Designing an antibody Fv against the protease Prp

The binder covered a helical face of the ribosomal processing cysteine protease Prp from Aminomonas paucivorans, along with a neighbouring loop and strands. This surface mixed hydrophobic and polar side chains with charges of both signs.

Target sequence: MTSVRLFLEAGELVGLEAQGHAGFAPRGRDIVCAAVSVLVQTLELGMEDVIREPSLRIQCDPRKALRRVIWKRSDDPRVTALGETIRLALKAVAEAHPKQVCIVEVERDEANS

Starting Fv: VH: EVQLQQSGPELVKPGASVKMSCKASGYFIEERSTHWVKQKPGQGLEWIGYIHAFFGLIKYNEKFKGKATLTSDKSSSTAYMELSSLTSEDSAVYYCARARLMDYWGQGTLVTVSA VL: DIVMTQSPATLSVTPGDRVSLSCRASQSISKELHWYRQKSHESPRLLIKYISYLESGIPSRFSGSGSGSDFTLSINSVEPEDVGVYYCQNKGPDGATFGSGTKLEIK

Predicted starting complex, target first:
């Protein structure tokens, strides 16, 4: 089971928190977890290496199988486009595989992190 | 906590090769790029290259192409650098560092090339 | 190739002083200017990213500024623990170039 919290500000993605061992999933039977892992890693690659958003923070705690990617809301249309693309893809995976992926959307103030 | 633990000092002869390691704890090596940096005694820092194992991305400073080879092992969460055809100019401390911005560094591996 | 020139090479100060370390690029650069400190017998540590963004855990007495080819790291009240060599770095898509370094010493 992989849980993903999507952090929103005024409907715009400003981060996510993934919980579950996508990288530790049993071999060959966790294609859904692999899809989530690729989407999260692609978000990180795009934000860090392509856009190079200065406010980006990536936090990982392997003991809790937790990965958090957050940034300050930005007027950069590249950030908006990447964020919306990954958000839609993650929601589609979760809708197709509700027993394996749970997604909730949280306004930034409620996340208070 | 994030830590990068590097392998111990190496004393090697000219013409040989050396392979050093950089073990990640507090995160998985394939999740972030690993950068390598050279520092000769009493001198500044020189970037060697990086590897991002998840995406299979590897880049080298042109000066180190053919000299350095970067690999990693997912199961042990360890990045490696091999230096070939060693000369006295390769005597230095070699650091590994996490991510594009090098936010965490290993303690360094001293390589001494001596006849 | 971009050359990063730092000045002064050595700066000797008294605790409590406000100090500024200069970094000049050989050509105009965008936002890819970062600062590291290396204490004696230690590995470098990231202090400031993207000119002015303070890395987590770095004291607020540190700040960064600049644009174009001229950049500055400032410490508004130097403490004895701030001793070390400070490097600026320009990072591009395929590489990084570190500056020559400024050694900060306490009198």
């Amino acid at each position: 089971m992989t849980s993903v919290r999507l952090f929103l500000e005024a409907g715009e993605l400003v981060g996510l928190e993934a919980q579950g061992h996508a990288g530790f999933a049993p071999r060959g039977r966790d294609i859904v977890c692999a899809a989530v892992s690729v989407l999260v890693q692609t978000l990180e690659l795009g934000m860090e290496d392509v856009i190079r958003e200065p406010s980006l923070r990536i936090q990982c705690d392997p003991r809790k199988a937790l990965r958090r990617v957050i940034w300050k809301r930005s007027d950069d249309p590249r950030v908006t486009a990447l964020g919306e693309t990954i958000r839609l893809a993650l929601k589609a995976v979760a809708e197709a595989h509700p027993k394996q992926v749970c997604i909730v959307e949280v306004e930034r103030d409620e996340a208070n992190s | 906590e994030v830590q990068l633990q590097q392998s111990g000092p190496e004393l090697v002869k000219p013409g040989a090769s050396v392979k050093m390691s950089c073990k990640a704890s507090g995160y998985f090596i394939e999740e972030r790029s690993t950068h390598w940096v050279k520092q000769k005694p009493g001198q500044g820092l020189e970037w060697i290259g990086y590897i991002h194992a998840f995406f299979g991305l590897i880049k080298y400073n042109e000066k180190f192409k053919g000299k350095a080879t970067l690999t990693s092992d997912k199961s042990s969460s360890t990045a490696y650098m091999e230096l070939s055809s060693l000369t006295s100019e390769d005597s230095a401390v070699y650091y590994c560092a996490r991510a594009r911005l090098m936010d965490y560094w290993g303690q360094g591996t001293l390589v001494t090339v001596s006849a | 190739d971009i050359v990063m020139t730092q000045s002064p090479a050595t700066l000797s100060v008294t605790p409590g002083d406000r100090v500024s370390l200069s970094c000049r690029a050989s050509q105009s650069i965008s936002k890819e200017l970062h600062w590291y400190r290396q204490k004696s017998h230690e590995s470098p540590r990231l202090l400031i990213k993207y000119i002015s963004y303070l890395e987590s855990g770095i004291p607020s007495r540190f700040s960064g500024s600049g644009s174009g080819s001229d950049f500055t790291l400032s410490i508004n009240s130097v403490e004895p623990e701030d001793v070390g060599v400070y490097y600026c770095q320009n990072k591009g898509p395929d590489g990084a170039t570190f500056g020559s370094g400024t050694k900060l010493e306490i009198k």

The structures and binding effects described here were computed, and none was measured. Binder residues are marked HC (heavy chain) or LC (light chain), and unmarked residues belong to the target. Numbering runs sequentially along each chain. Each candidate was built on, and compared with, the best design so far, called the incumbent.

Once HC p.Arg32Lys + LC p.Tyr53Ile was in the sequence, predicted affinity was far lower. HC Arg32, in CDR-H1, had formed a salt bridge with Glu48 and rested against Ile58, while LC Tyr53, in CDR-L2, had covered Pro54. Lysine kept the charge with less reach, and isoleucine removed a ring, but without a reliable model of the complex neither could be blamed.

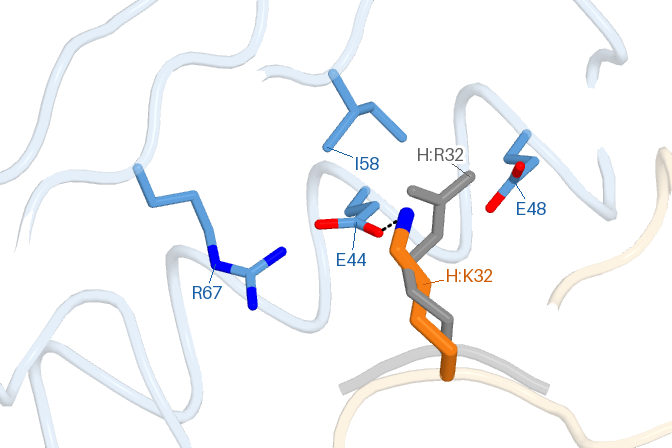
HC p.Arg32Lys beside Glu44, Glu48, Ile58 and Arg67, with the old side chain gray, the new one orange and target residues blue. These views use one predicted model apiece and draw its polar contacts as dashes; the text follows the consensus of the predictions, so the two can differ.

Think of HC p.Gly26Ser + LC p.Tyr50Arg as a large predicted downgrade to binding. HC Gly26 had only grazed Cys60 and Pro62, whereas LC Tyr50, in CDR-L2, had lain against Arg52 and Pro54. No dependable placement emerged. A positive charge in place of a ring beside Arg52 was one plausible cause.

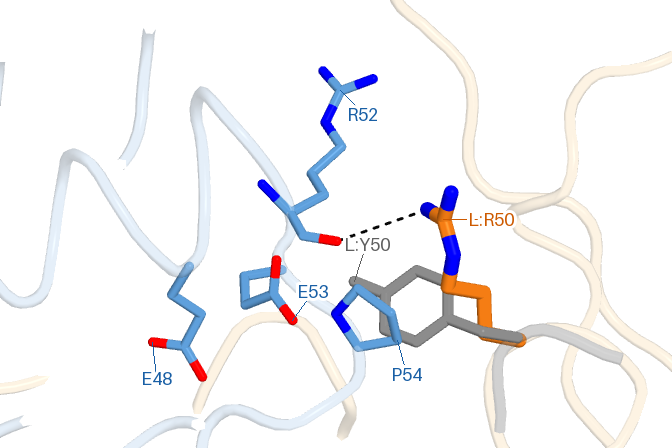
LC p.Tyr50Arg with Glu48, Arg52, Glu53 and Pro54.

The HC p.Gly26Met + HC p.Glu31Tyr candidate seemed, in prediction, to bind far less strongly than the incumbent. Its position on the target was uncertain. Tyrosine could not reproduce the salt bridge from HC Glu31 to Arg67, and methionine added bulk where glycine had allowed backbone freedom; either might have mattered.

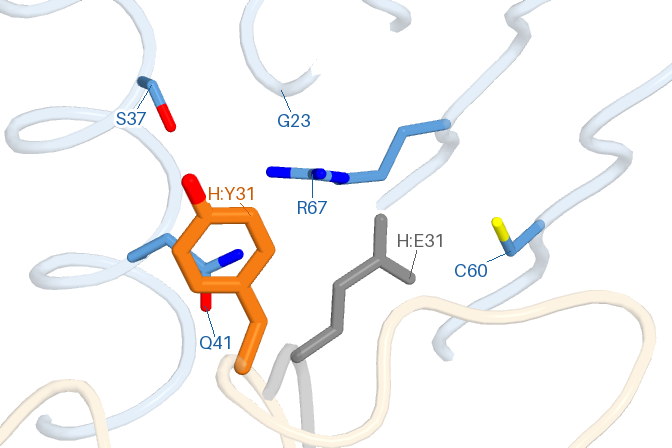
HC p.Glu31Tyr, laid onto the earlier design's pose, with Gly23, Ser37, Gln41, Cys60 and Arg67.

With HC p.Phe55Glu + HC p.Arg100Glu, computed affinity decreased sharply. HC Phe55, in CDR-H2, had covered Gln41 and Leu45, and HC Arg100, in CDR-H3, had stretched along Glu48, Asp49 and Arg52. The complex could not be modelled reliably, but adding carboxylates near a leucine and an acidic patch looked unfavourable.

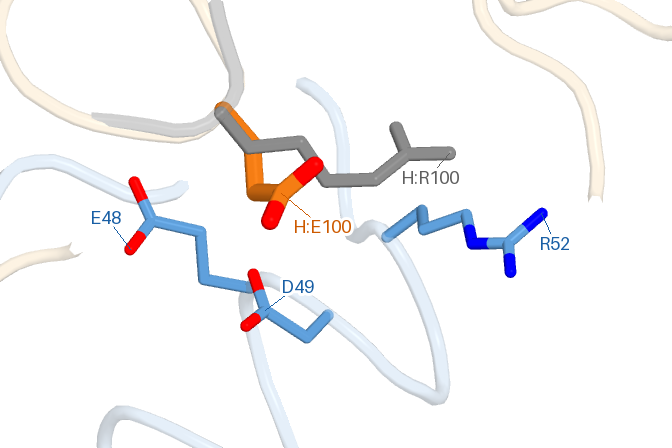
HC p.Arg100Glu, laid onto the earlier design's pose, with Glu48, Asp49 and Arg52.

There was reason to expect that HC p.Ser33Arg + LC p.Glu32Asp made binding stronger. HC Ser33, in CDR-H1, had lacked a consistent partner, whereas arginine reached Asp49 and formed a salt bridge. In CDR-L1, the shorter LC Asp32 preserved the bridge to Arg52. HC Glu31 also gained a hydrogen bond to Gln41. Engaging Asp49 may have helped, although the replacements were not separated. This candidate became the incumbent.

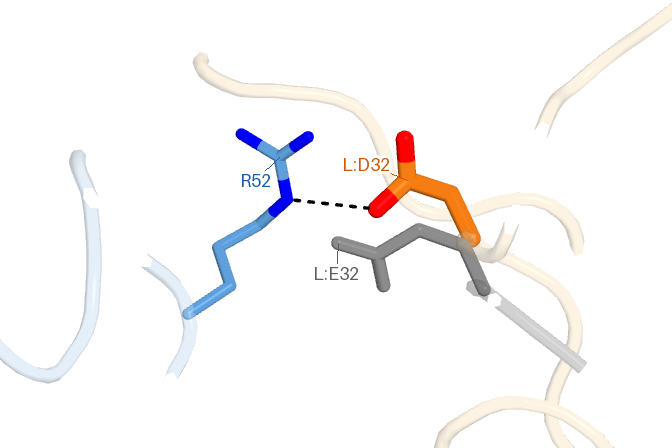
LC p.Glu32Asp with Arg52.

Once HC p.Leu57Phe + LC p.Tyr50Arg was introduced, modelled affinity was much lower. HC Leu57, in CDR-H2, had just brushed Leu45, and no trustworthy structure showed where its successor went. The recurrence of LC Arg50 in a poor candidate strengthened the suspicion of repulsion from Arg52.

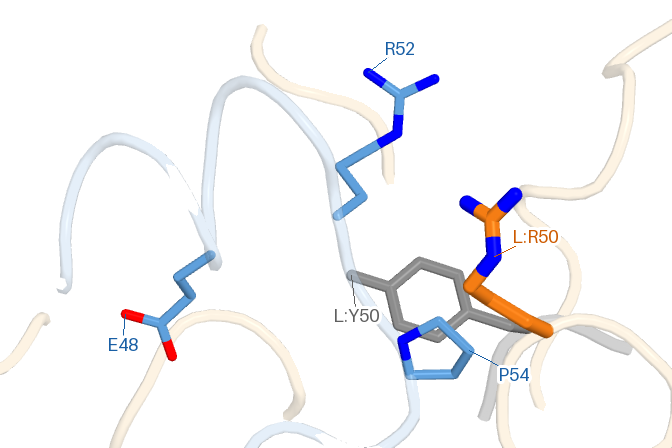
LC p.Tyr50Arg with Glu48, Arg52 and Pro54.

HC p.Phe55His + LC p.Tyr50Lys amounted to a severe downgrade in predicted binding, again without a credible arrangement of the complex. Histidine offered Leu45 a smaller, more polar ring, and lysine once more traded the ring beside Arg52 for a positive charge.

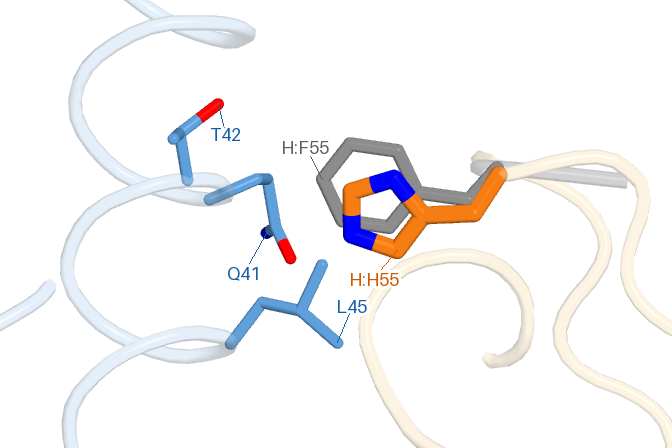
HC p.Phe55His, laid onto the earlier design's pose, with Gln41, Thr42 and Leu45.

The HC p.Arg32Glu + HC p.His52Tyr candidate appeared to bind about as strongly as the incumbent in the calculations. Reversing the charge at HC 32 exchanged a salt bridge with Glu48 for one with Arg67, and an unfavourable neighbour in Arg67 for one in Glu44. In CDR-H2, HC Tyr52 hydrogen-bonded to Gln41, which histidine had hardly reached, while HC Glu31 lost its own bond there. Gains and losses apparently balanced, and the incumbent stayed.

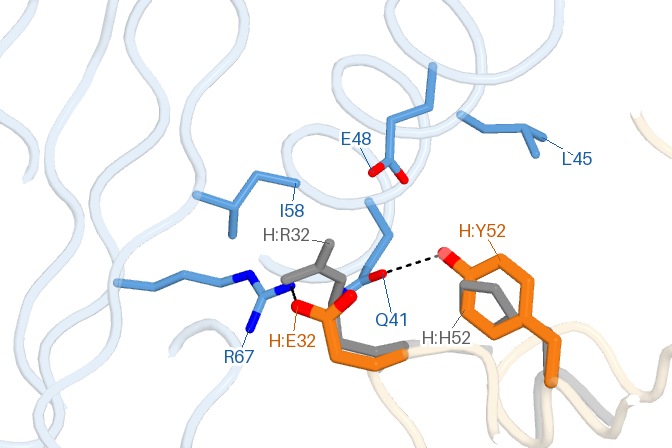
HC p.Arg32Glu + HC p.His52Tyr with Gln41, Leu45, Glu48, Ile58 and Arg67.

With HC p.Leu57Ala alone, predicted affinity decreased. Alanine lost the light contact with Leu45, and the contacts from HC Glu31 to Gln41 and HC Phe54 to Ser37 weakened as well. Hydrophobic bulk here seemed to help seat the binder against the helix.

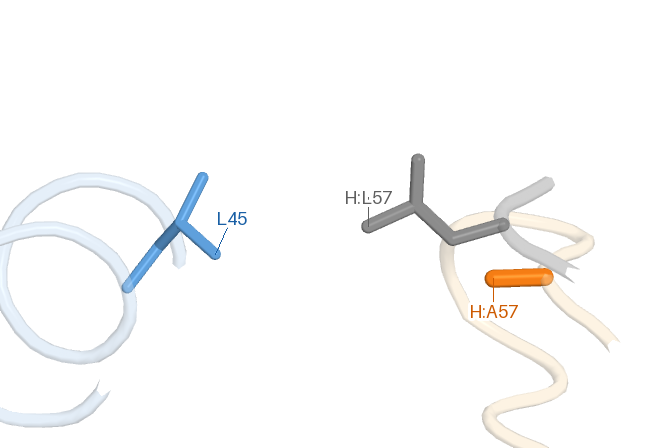
HC p.Leu57Ala with Leu45.

HC p.His52Lys + LC p.Tyr53Trp was expected to make binding stronger. The broader ring of LC Trp53 kept Pro54 covered and extended to Ser55. HC Lys52 made only glancing contacts with Gln41, Leu45 and Asp49, though it brought positive charge toward the last. Either could have contributed, and both entered the new incumbent.

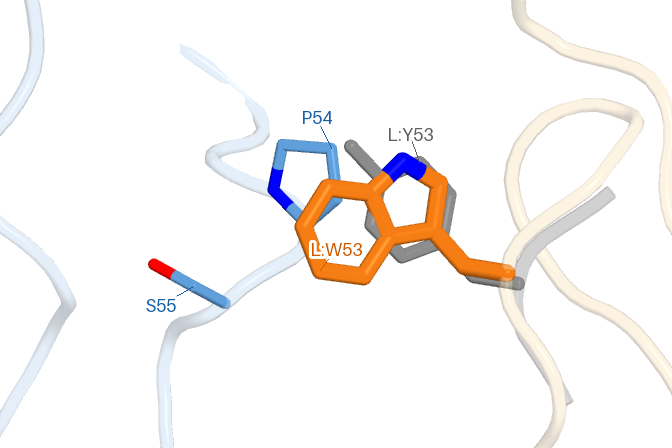
LC p.Tyr53Trp with Pro54 and Ser55.

Once LC p.Lys91Arg was in place, computed affinity was higher. Neither side chain at this CDR-L3 position made lasting contact with the target, and LC Asp32 actually nestled less closely against Arg52. The contacts did not explain the gain, but the replacement was carried forward.

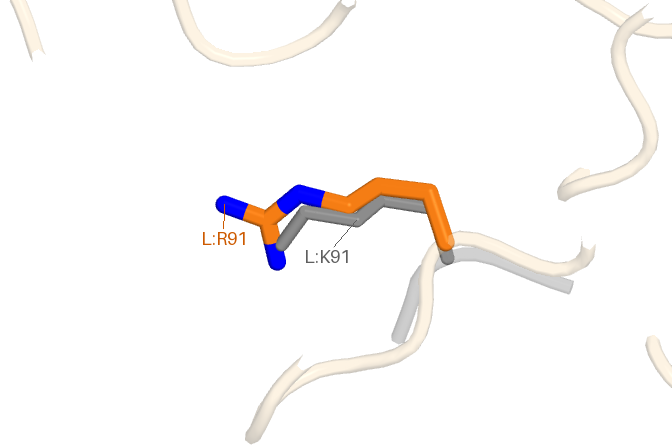
LC p.Lys91Arg, with no target residue close enough to be drawn.

Think of HC p.Arg33His + HC p.Leu57Phe as a predicted upgrade. HC His33 held Asp49 through a hydrogen bond in place of arginine's salt bridge, and HC Lys52 now formed a bridge to that carboxylate. HC Phe57 settled against Leu45, which leucine had only skimmed, consistent with the cost of alanine there. Its earlier poor showing therefore probably owed more to LC Arg50. The pair joined the incumbent, with the credit shared.

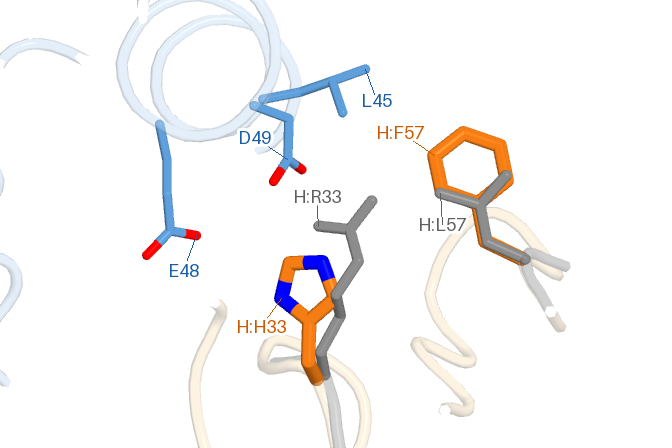
HC p.Arg33His + HC p.Leu57Phe with Leu45, Glu48 and Asp49.

The HC p.Glu31Asp + HC p.Lys52Phe candidate seemed to bind less strongly than the incumbent when modelled. HC Asp31 retained the interactions with Gln41 and Arg67, but HC Phe52 gave up the bridge to Asp49 for faint contact with Gln41 and Leu45. HC Phe28 also shifted from Cys60 and Arg67 toward Phe24. The lost bridge or this shift could have accounted for the decline.

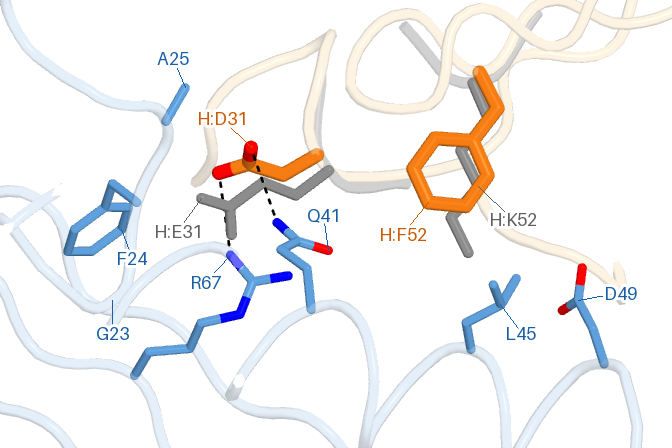
HC p.Glu31Asp + HC p.Lys52Phe with Gly23, Phe24, Ala25, Gln41, Leu45, Asp49 and Arg67.

With HC p.Arg32Ser + HC p.Arg100Val, expected affinity went down. HC Ser32 no longer reached Glu48 or Ile58. HC Val100 still touched Glu48 but lost Arg52 and the salt bridge that arginine had by then formed with Asp49. Short, neutral side chains apparently served this charged patch less well.

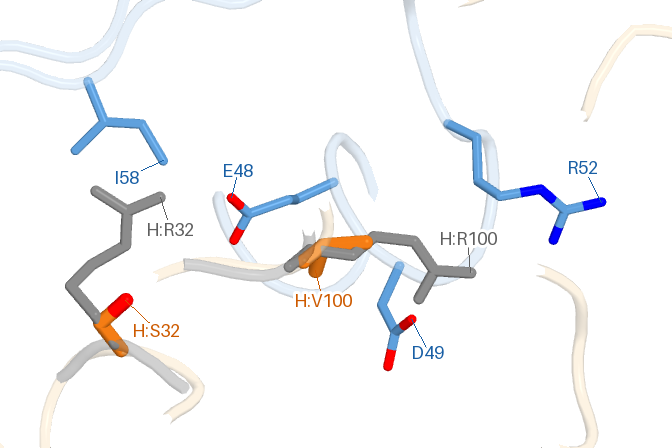
HC p.Arg32Ser + HC p.Arg100Val with Glu48, Asp49, Arg52 and Ile58.

There was reason to expect that HC p.Phe55Tyr + LC p.Tyr50Phe made binding far weaker. HC Tyr55 stayed on Leu45 and hydrogen-bonded to Thr42 but left Gln41, while LC Phe50 kept both Arg52 and Pro54. In CDR-H1, HC Phe28 and HC Glu31 drew away from Arg67 toward Phe24. Adding one hydroxyl and removing another may have disturbed the fit, though the contacts did not explain so large a drop.

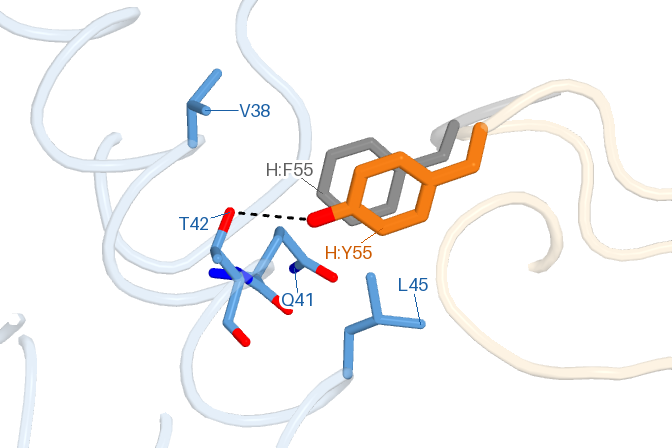
HC p.Phe55Tyr with Val38, Gln41, Thr42 and Leu45.

Once HC p.Arg32Asn + HC p.Lys52Val was in the sequence, predicted affinity was far lower, and the binder sat differently on the target. The salt bridges to Glu48 and Asp49 from these positions vanished. HC Asn32 merely skirted Gln41, Cys60 and Arg67, and HC Val52 scarcely met Gln41. Together, the lost charges may have helped fix the orientation.

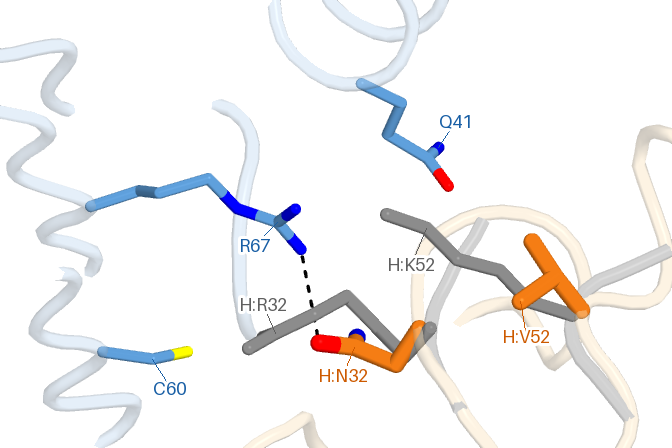
HC p.Arg32Asn + HC p.Lys52Val, with the old binder laid onto the new pose, beside Gln41, Cys60 and Arg67.

The best design overall carried HC p.Ser33His + HC p.His52Lys + HC p.Leu57Phe + LC p.Glu32Asp + LC p.Tyr53Trp + LC p.Lys91Arg relative to the start. It was predicted to bind far better, with a confidently modelled interface.

Final Fv: VH: EVQLQQSGPELVKPGASVKMSCKASGYFIEERHTHWVKQKPGQGLEWIGYIKAFFGFIKYNEKFKGKATLTSDKSSSTAYMELSSLTSEDSAVYYCARARLMDYWGQGTLVTVSA VL: DIVMTQSPATLSVTPGDRVSLSCRASQSISKDLHWYRQKSHESPRLLIKYISWLESGIPSRFSGSGSGSDFTLSINSVEPEDVGVYYCQNRGPDGATFGSGTKLEIK

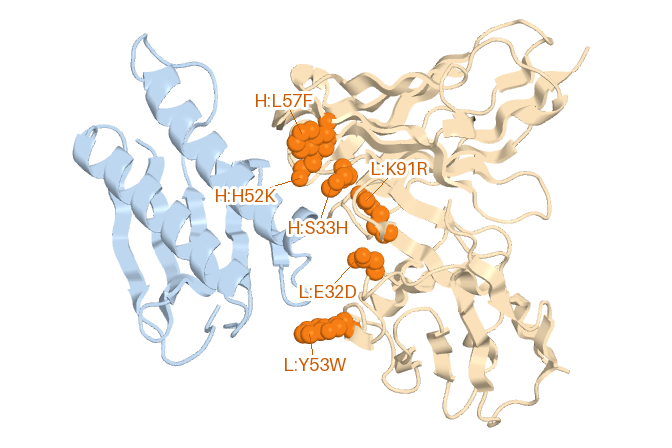
The whole final complex, with the target pale blue, the binder pale orange and side chains that differ from the start as orange spheres.

On the helix, the predictions favoured phenylalanines at HC 54, 55 and 57, spanning Ser37, Val38, Gln41 and Leu45. Around Glu48 and Asp49 they favoured positive or hydrogen-bonding partners: HC Arg32, HC His33, HC Lys52 and HC Arg100, although glutamate at HC 32 was tolerated alongside HC Tyr52. Arg67 was served by an acid at HC 31 and by HC Phe28, which also covered Cys60 and Pro62. Along the loop, the preferred design offered Arg52 an acid at LC 32, bonded to the backbone through LC Lys31, and laid LC Tyr50 and LC Trp53 over the stretch from Arg52 to Ser55. LC Arg91 helped for no visible reason.

The predictions argued against shrinking HC 57 to alanine. With less certainty, because these replacements came in pairs, they also disfavoured more polar side chains at HC 55, replacing LC Tyr50 (especially with a positive charge), and removing the positive charges that faced Glu48 and Asp49 without supplying new contacts.